Side-chain swaps in a nanobody against beta-glucosidase Psu2

The target is a predicted beta-glucosidase from Rahnella, Psu2, or possibly one domain of it: MRSLKISSAVIYFMAKGEKLTRQQVFGQQGNPVYAIWPLGRKWGVAYHDGKRWVSLSYIPLISERDAYDCLICHYYSKF

The starting nanobody, numbered sequentially rather than by an antibody scheme: QVQLQESGGGLVQPGGSLRLSCAASGFTFSEYIDYWVRQAPEKGLEWVSTISDSGGSTYYKDSVKGRFTVSRDNAKNTLYLQMNSLKPEDAAQYYCARVVVSPTMSFHRGQGTQVTVSS

Predicted structure:
């Protein structure tokens, strides 16, 4: 599973059949965790608020870049 | 061991209807987001629809709005796609996918079922 760190946030790029571990989600010392997953050429995206996952878009985003931009916009609006 | 199994594909004439099913197994008390995606020969995978785990919110690709209906029977842990007014452009391998969003996260997709539309 590919991951990327931006500032204090971690982004996980999930493939089919992958599962995040408790350490990956809860071991970030309160820093935000994001996940994106492919639905064809489009991408689902969610963030973990420390208690639960919240989807950022139920309509998948047009590209990996758009999903990244969506989570970045969310990050700056919250943190 | 989480599994998704699609069924209900087949051959139909243009304007016909099919109902796809996706049986889910190995899931426990969890929140999900469920999807239908499709892949035509020599084309990339394409998102078709989304349904929330409560079944209260549904979303569709523009070209299928009004023709396709996604639904779920939570008692049977089964996702459905009712496809009406089928067009040749709808011919594809159809897959269901599930993102389990509690307590961590996992992403699953089935093996698919073939839909063929021919005159």
């Amino acid at each position: 599973m590919r991951s990327l760190k931006i500032s204090s946030a971690v982004i996980y790029f999930m493939a089919k059949g992958e599962k995040l571990t408790r350490q990956q989600v809860f071991g970030q010392q309160g820093n935000p965790v994001y996940a994106i997953w492919p639905l064809g050429r489009k991408w689902g995206v969610a963030y973990h608020d420390g208690k639960r996952w919240v989807s950022l878009s139920y309509i998948p985003l047009i590209s990996e870049r758009d999903a990244y931009d969506c989570l970045i916009c969310h990050y700056y609006s919250k943190f | 061991q989480v599994q998704l199994q699609e069924s209900g594909g087949g051959l139909v004439q243009p304007g016909g209807s099919l109902r796809l099913s996706c049986a889910a197994s190995g899931f426990t008390f969890s929140e999900y987001i469920d999807y239908w995606v499709r892949q035509a020969p020599e084309k990339g995978l394409e998102w078709v629809s989304t349904i929330s785990d409560s079944g209260g919110s549904t979303y569709y690709k523009d070209s299928v709005k009004g023709r396709f209906t996604v639904s779920r029977d939570n008692a049977k842990n089964t996702l459905y796609l009712q496809m009406n007014s089928l067009k040749p452009e709808d011919a594809a391998q159809y897959y269901c996918a599930r993102v389990v969003v509690s307590p961590t996260m996992s992403f699953h997709r089935g093996q698919g079922t073939q839909v063929t539309v021919s005159s």

All structures and binding changes described here are computational predictions, not experimental observations.

1. By the model's reckoning, the Y35F design is a weaker binder than the parent sequence, meaning the best design so far, here the starting nanobody. Tyr35 in CDR1 lies against the target's Trp37 and Leu39 and hydrogen bonds to Trp37. Phenylalanine keeps the ring but lacks the hydroxyl. The new complex cannot be modelled reliably, but the missing bond is a likely cause.

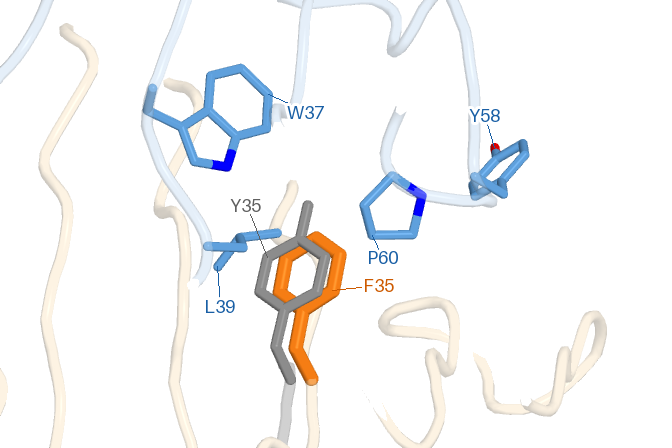
Y35F beside target Trp37, Leu39, Tyr58 and Pro60, with the old side chain in gray, the new one in orange and target residues in blue. In every panel, a dashed line is a polar contact in that particular model; the text goes by what most predictions agree on, which may be fewer bonds.

2. For the E31Y design, the predicted strength of binding shrinks. Glu31 in CDR1 only grazes the target's Arg52, and the position of the tyrosine is uncertain. So slight a contact explains little, though removing a negative charge near an arginine may contribute.

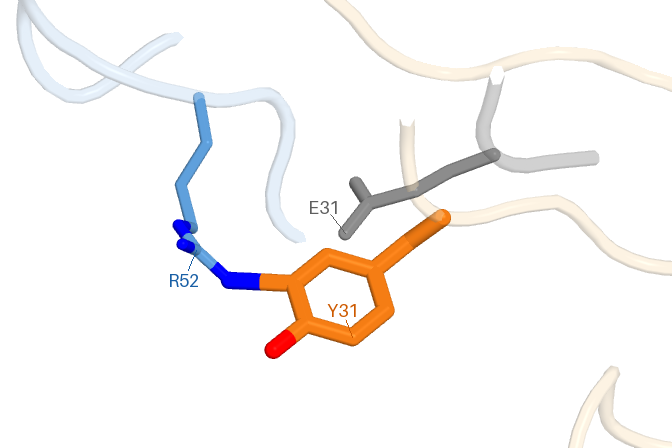
E31Y beside target Arg52.

3. With V101A, predicted binding deteriorates relative to the parent sequence. Val101 in CDR3 rests against the target's Trp53. No dependable structure emerges for the variant, but alanine, two methyl groups smaller, would presumably cover less of the indole ring.

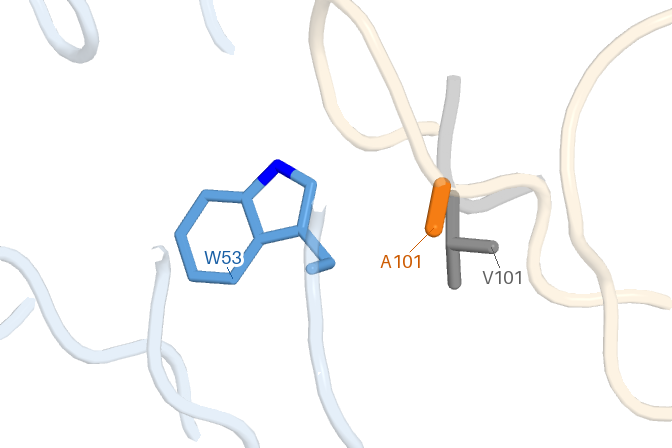
V101A beside target Trp53.

4. The model rates the M105L design a far stronger binder than the parent sequence. Met105 in CDR3 sits among the target's Met14, Leu20, Ala35, Trp37 and Trp53, with a main-chain hydrogen bond to Leu20. Leucine keeps all of this except the Trp37 contact, and its branched, less flexible side chain may settle into the hydrophobic pocket at a lower cost.
Elsewhere, the binder's Ser52 now touches target Tyr58 and its Asp53 hydrogen bonds to that tyrosine, while its Leu45 loses a main-chain bond to target Arg41. The gain may therefore not be wholly local. M105L is carried forward.

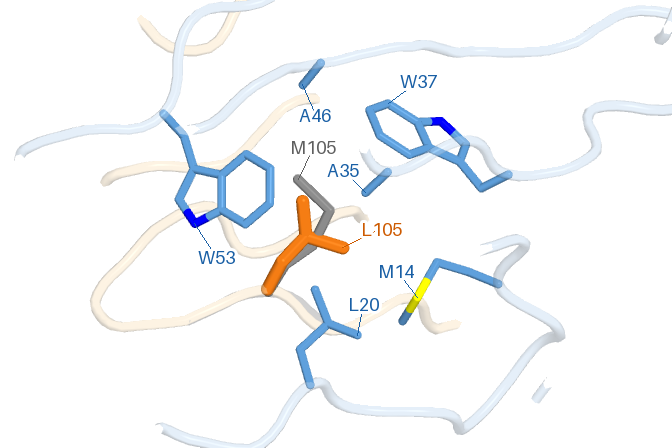
M105L among target Met14, Leu20, Ala35, Trp37 and Trp53.

5. For the F107L design, the computed strength of binding falls sharply. Phe107 in CDR3 contacts the target's Ala15, Lys16, Trp37, Pro38 and Leu39, while its backbone hydrogen bonds to those of Gly17 and Glu18. The leucine variant cannot be placed with confidence. A smaller, nonplanar side chain probably fails to span this broad surface.

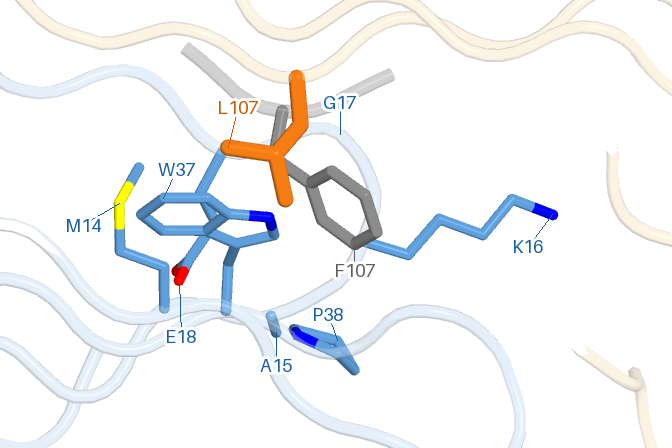
F107L near target Ala15, Lys16, Trp37 and Pro38.

6. With Y59W, modelled binding deteriorates greatly against the parent sequence. Tyr59 in CDR2 leans on the target's Tyr58 and Ile59. Tryptophan is also aromatic, but its larger double ring may not fit the same space, an idea the uncertain variant structure cannot confirm.

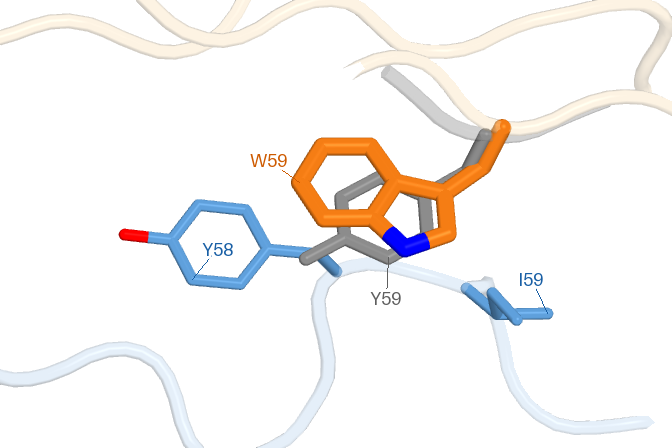
Y59W beside target Tyr58 and Ile59.

7. By the model's reckoning, the L105I design is a stronger binder than the parent sequence. Isoleucine keeps leucine's contacts in the pocket and the main-chain bond to target Leu20, and it also reaches target Trp37. The binder's neighbouring Thr104 gives up its packing against Leu20.
Since leucine and isoleucine are isomers, the gain points to shape. Methionine also touches Trp37, so the advantage plausibly lies in making that contact with a compact, branched side chain. L105I is carried forward.

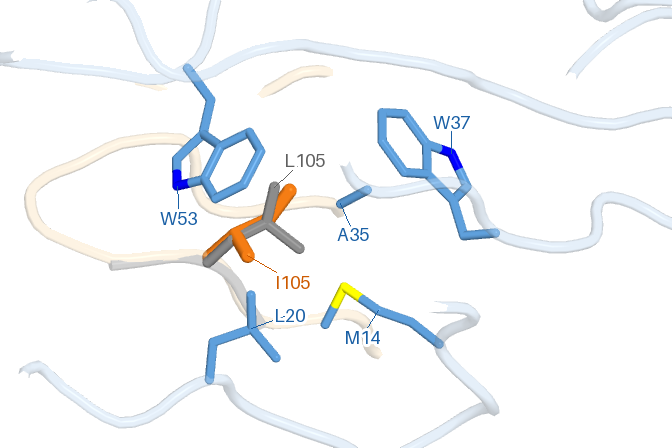
L105I among target Met14, Leu20, Ala35, Trp37 and Trp53.

8. For the V101I design, the predicted strength of binding drops steeply. In the current parent sequence, Val101 both touches the target's Trp53 and shares a main-chain hydrogen bond with it. Isoleucine adds only one carbon, yet yields no trustworthy complex. Together with the alanine result, this suggests a site closely matched to valine's size.

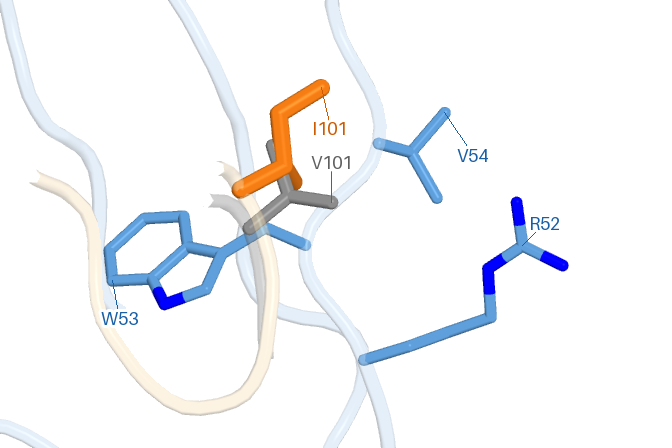
V101I near target Arg52, Trp53 and Val54.

9. With E31D, predicted binding holds about steady against the parent sequence. The binder's Glu31 by now forms a salt bridge with target Arg52, and the shorter aspartate forms one too. Given the earlier loss with tyrosine, charge seems to matter more here than length. The swap offers no clear advantage, and Glu31 stays.

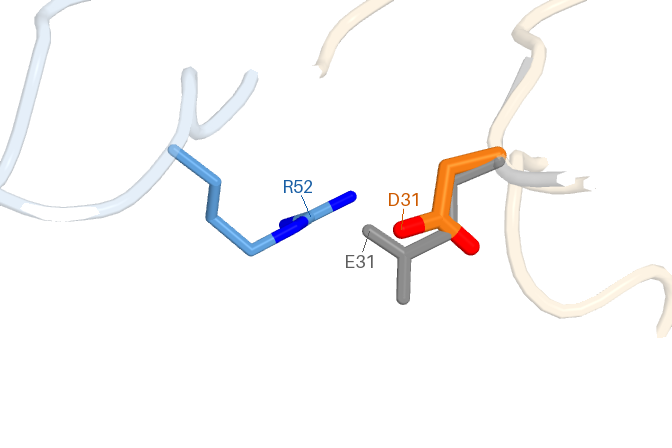
E31D beside target Arg52.

10. The model makes the I105Y design a far weaker binder than the parent sequence. Ile105 occupies the nonpolar pocket lined by the target's Met14, Leu20, Ala35, Trp37 and Trp53. How the variant would sit is unresolved, but tyrosine's rigid ring and polar hydroxyl are probably hard to bury there.

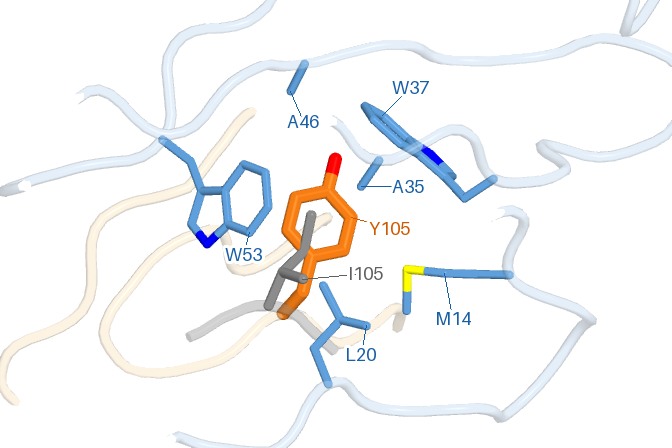
I105Y among target Met14, Leu20, Ala35, Trp37 and Trp53.

11. For the P103M design, the expected strength of binding shrinks greatly. Pro103 in CDR3 makes only glancing contact with the target's Arg22, Phe26, His48, Lys51 and Trp53, and the variant has no reliable structure, so contacts do not explain the loss. Proline restricts the backbone and may help shape the loop that carries Ile105 and Phe107.

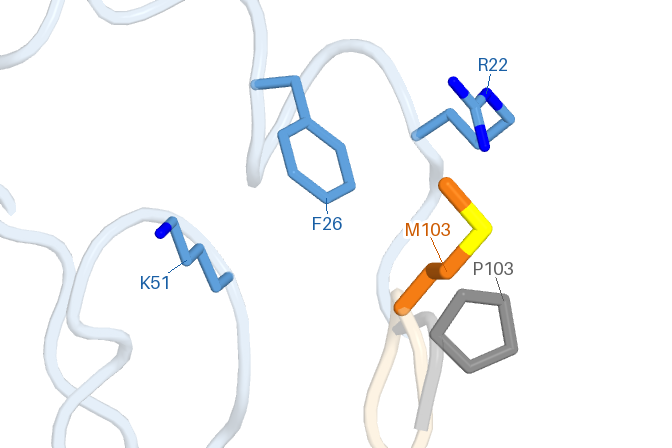
P103M near target Arg22, Phe26 and Lys51.

12. With Y35R, computed binding falls far below that of the parent sequence. The binder's Tyr35 hydrogen bonds to target Trp37 and lies against Leu39. Arginine's contacts cannot be assigned, but it would bring a flexible, positively charged chain to a largely nonpolar patch, which is likely to be costly.

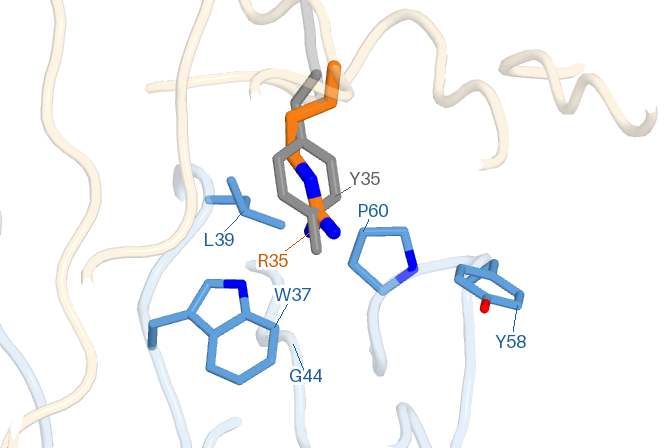
Y35R, laid onto the parent sequence's pose, near target Trp37, Leu39, Tyr58 and Pro60.

13. By the model's reckoning, the V99P design binds far more weakly than the parent sequence. Val99 in CDR3 presses on the target's Trp37, whereas the variant finds no convincing arrangement. Proline is also nonpolar, but it lacks an amide hydrogen and limits backbone angles, so it may distort the base of the loop.

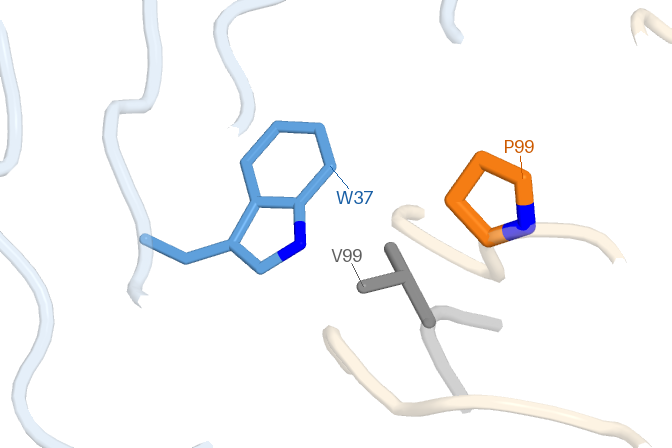
V99P beside target Trp37.

14. For the S52Y design, the predicted strength of binding declines sharply. Ser52 in CDR2 touches the target's Tyr58, and so does the new tyrosine. Next door, however, the binder's Asp53 loses both its salt bridge to target Arg52 and its hydrogen bond to Tyr58. The bulkier residue appears to keep its own contact at the expense of its neighbour's.

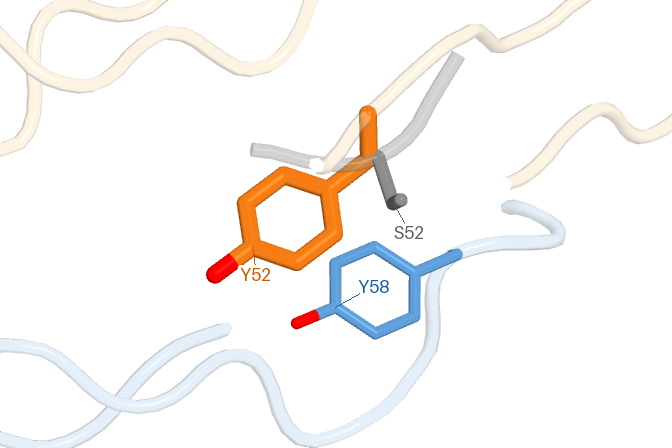
S52Y beside target Tyr58.

15. With I33T, modelled binding deteriorates severely relative to the parent sequence. Ile33 in CDR1 sits against the target's Tyr58. Threonine has the same branch point but is shorter and polar, so it probably offers the ring a poorer surface, although its placement is in doubt.

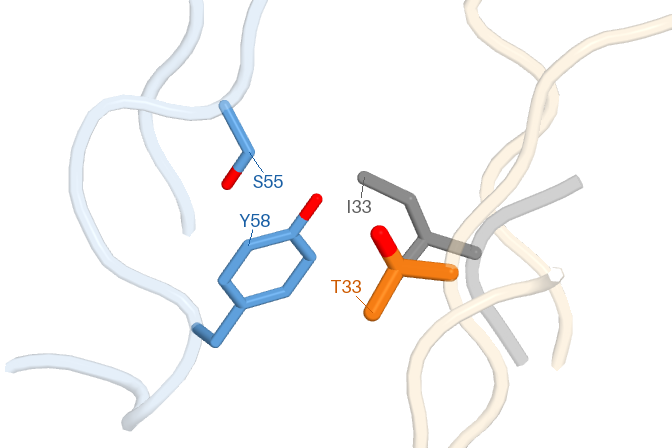
I33T near target Ser55 and Tyr58.

16. The model judges the Y35K design a much weaker binder than the parent sequence. Lysine replaces the tyrosine that bonds to target Trp37 and touches Leu39, and no clear binding mode results. With phenylalanine and arginine also losing ground, the position seems to need the ring and hydroxyl together.

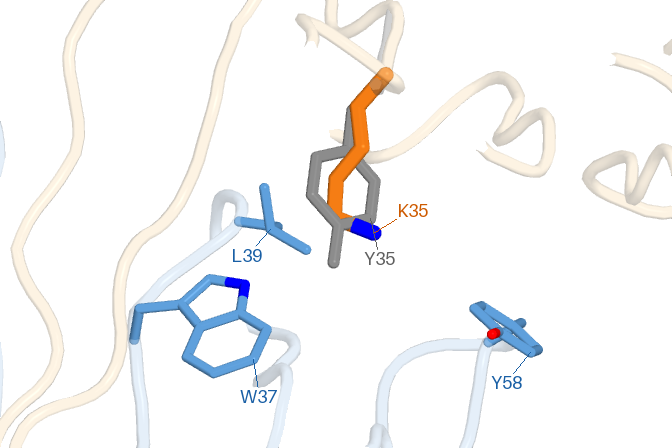
Y35K, laid onto the parent sequence's pose, near target Trp37, Leu39 and Tyr58.

17. For the F107D design, the computed strength of binding plunges. The swap removes the ring that spreads over target Ala15, Lys16, Trp37, Pro38 and Leu39, and leaves the complex poorly defined. Aspartate could in principle pair with Lys16, but as with leucine, the loss of a broad aromatic surface apparently dominates.

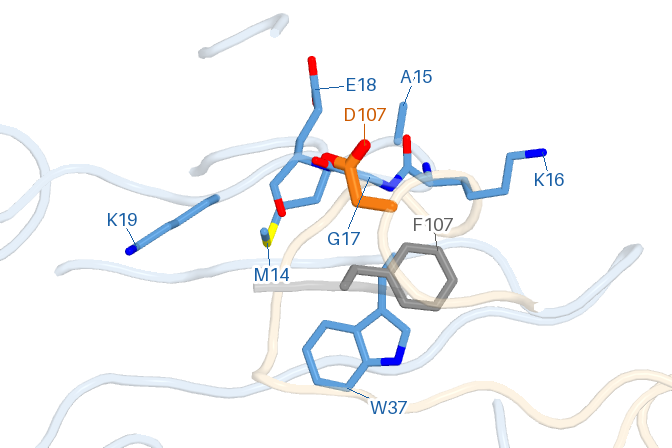
F107D, laid onto the parent sequence's pose, near target Ala15, Lys16, Glu18 and Trp37.

18. With V101L, predicted binding is far poorer than for the parent sequence. The modelling leaves open whether leucine can keep valine's packing and main-chain bond with target Trp53. Smaller alanine and larger isoleucine and leucine all fare worse, which suggests that fit counts for more here than hydrophobicity alone.

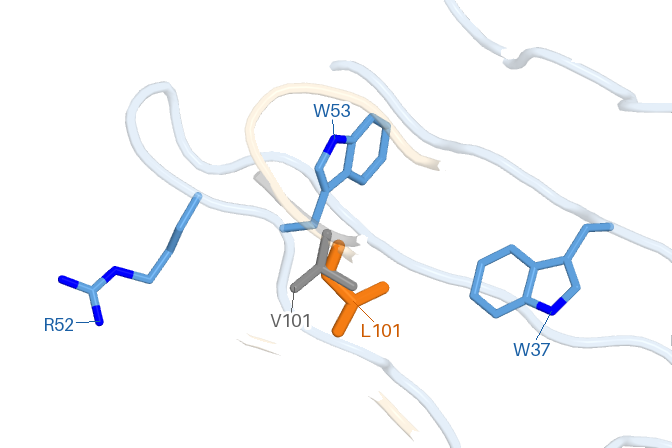
V101L near target Trp37, Arg52 and Trp53.

The best of the series is design 7, which differs from the start only by M105I and is predicted to bind far more strongly: QVQLQESGGGLVQPGGSLRLSCAASGFTFSEYIDYWVRQAPEKGLEWVSTISDSGGSTYYKDSVKGRFTVSRDNAKNTLYLQMNSLKPEDAAQYYCARVVVSPTISFHRGQGTQVTVSS

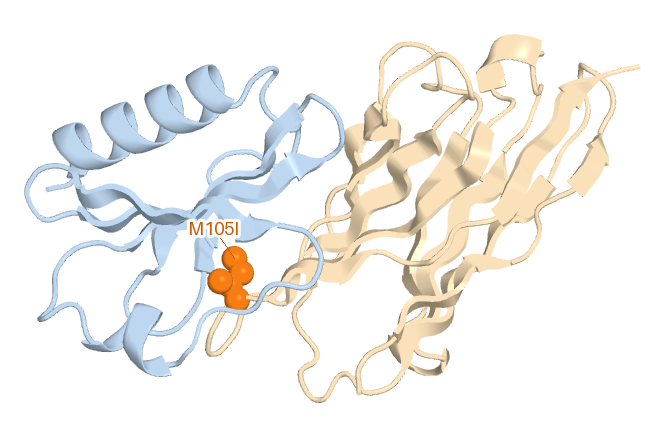
The final complex, with the target in pale blue, the binder in pale orange and the changed side chain, Ile105, as orange spheres.

The predictions favor a binder whose CDR3 closely fits the hydrophobic surface around the target's Trp37 and Trp53. At binder position 105, isoleucine ranks above leucine and leucine well above methionine, while tyrosine is strongly disfavored. Of the residues compared, phenylalanine does best at 107, valine at 99 and 101, and proline at 103. Main-chain hydrogen bonds tie this loop to the target's Gly17, Glu18, Leu20 and Trp53.

Outside CDR3, the predictions favor tyrosine at binder position 35, facing target Trp37 and Leu39. Around the target's Tyr58 they favor nonpolar Ile33, aromatic Tyr59 and a small Ser52 that leaves the polar bonds of Asp53 intact. Either acidic residue serves at position 31, opposite target Arg52. The changes to avoid, by the same predictions, are charge or polarity in place of nonpolar packing, extra bulk at 52, 59, 101 or 105, smaller side chains at 101 or 107, and adding proline at 99 or removing it at 103.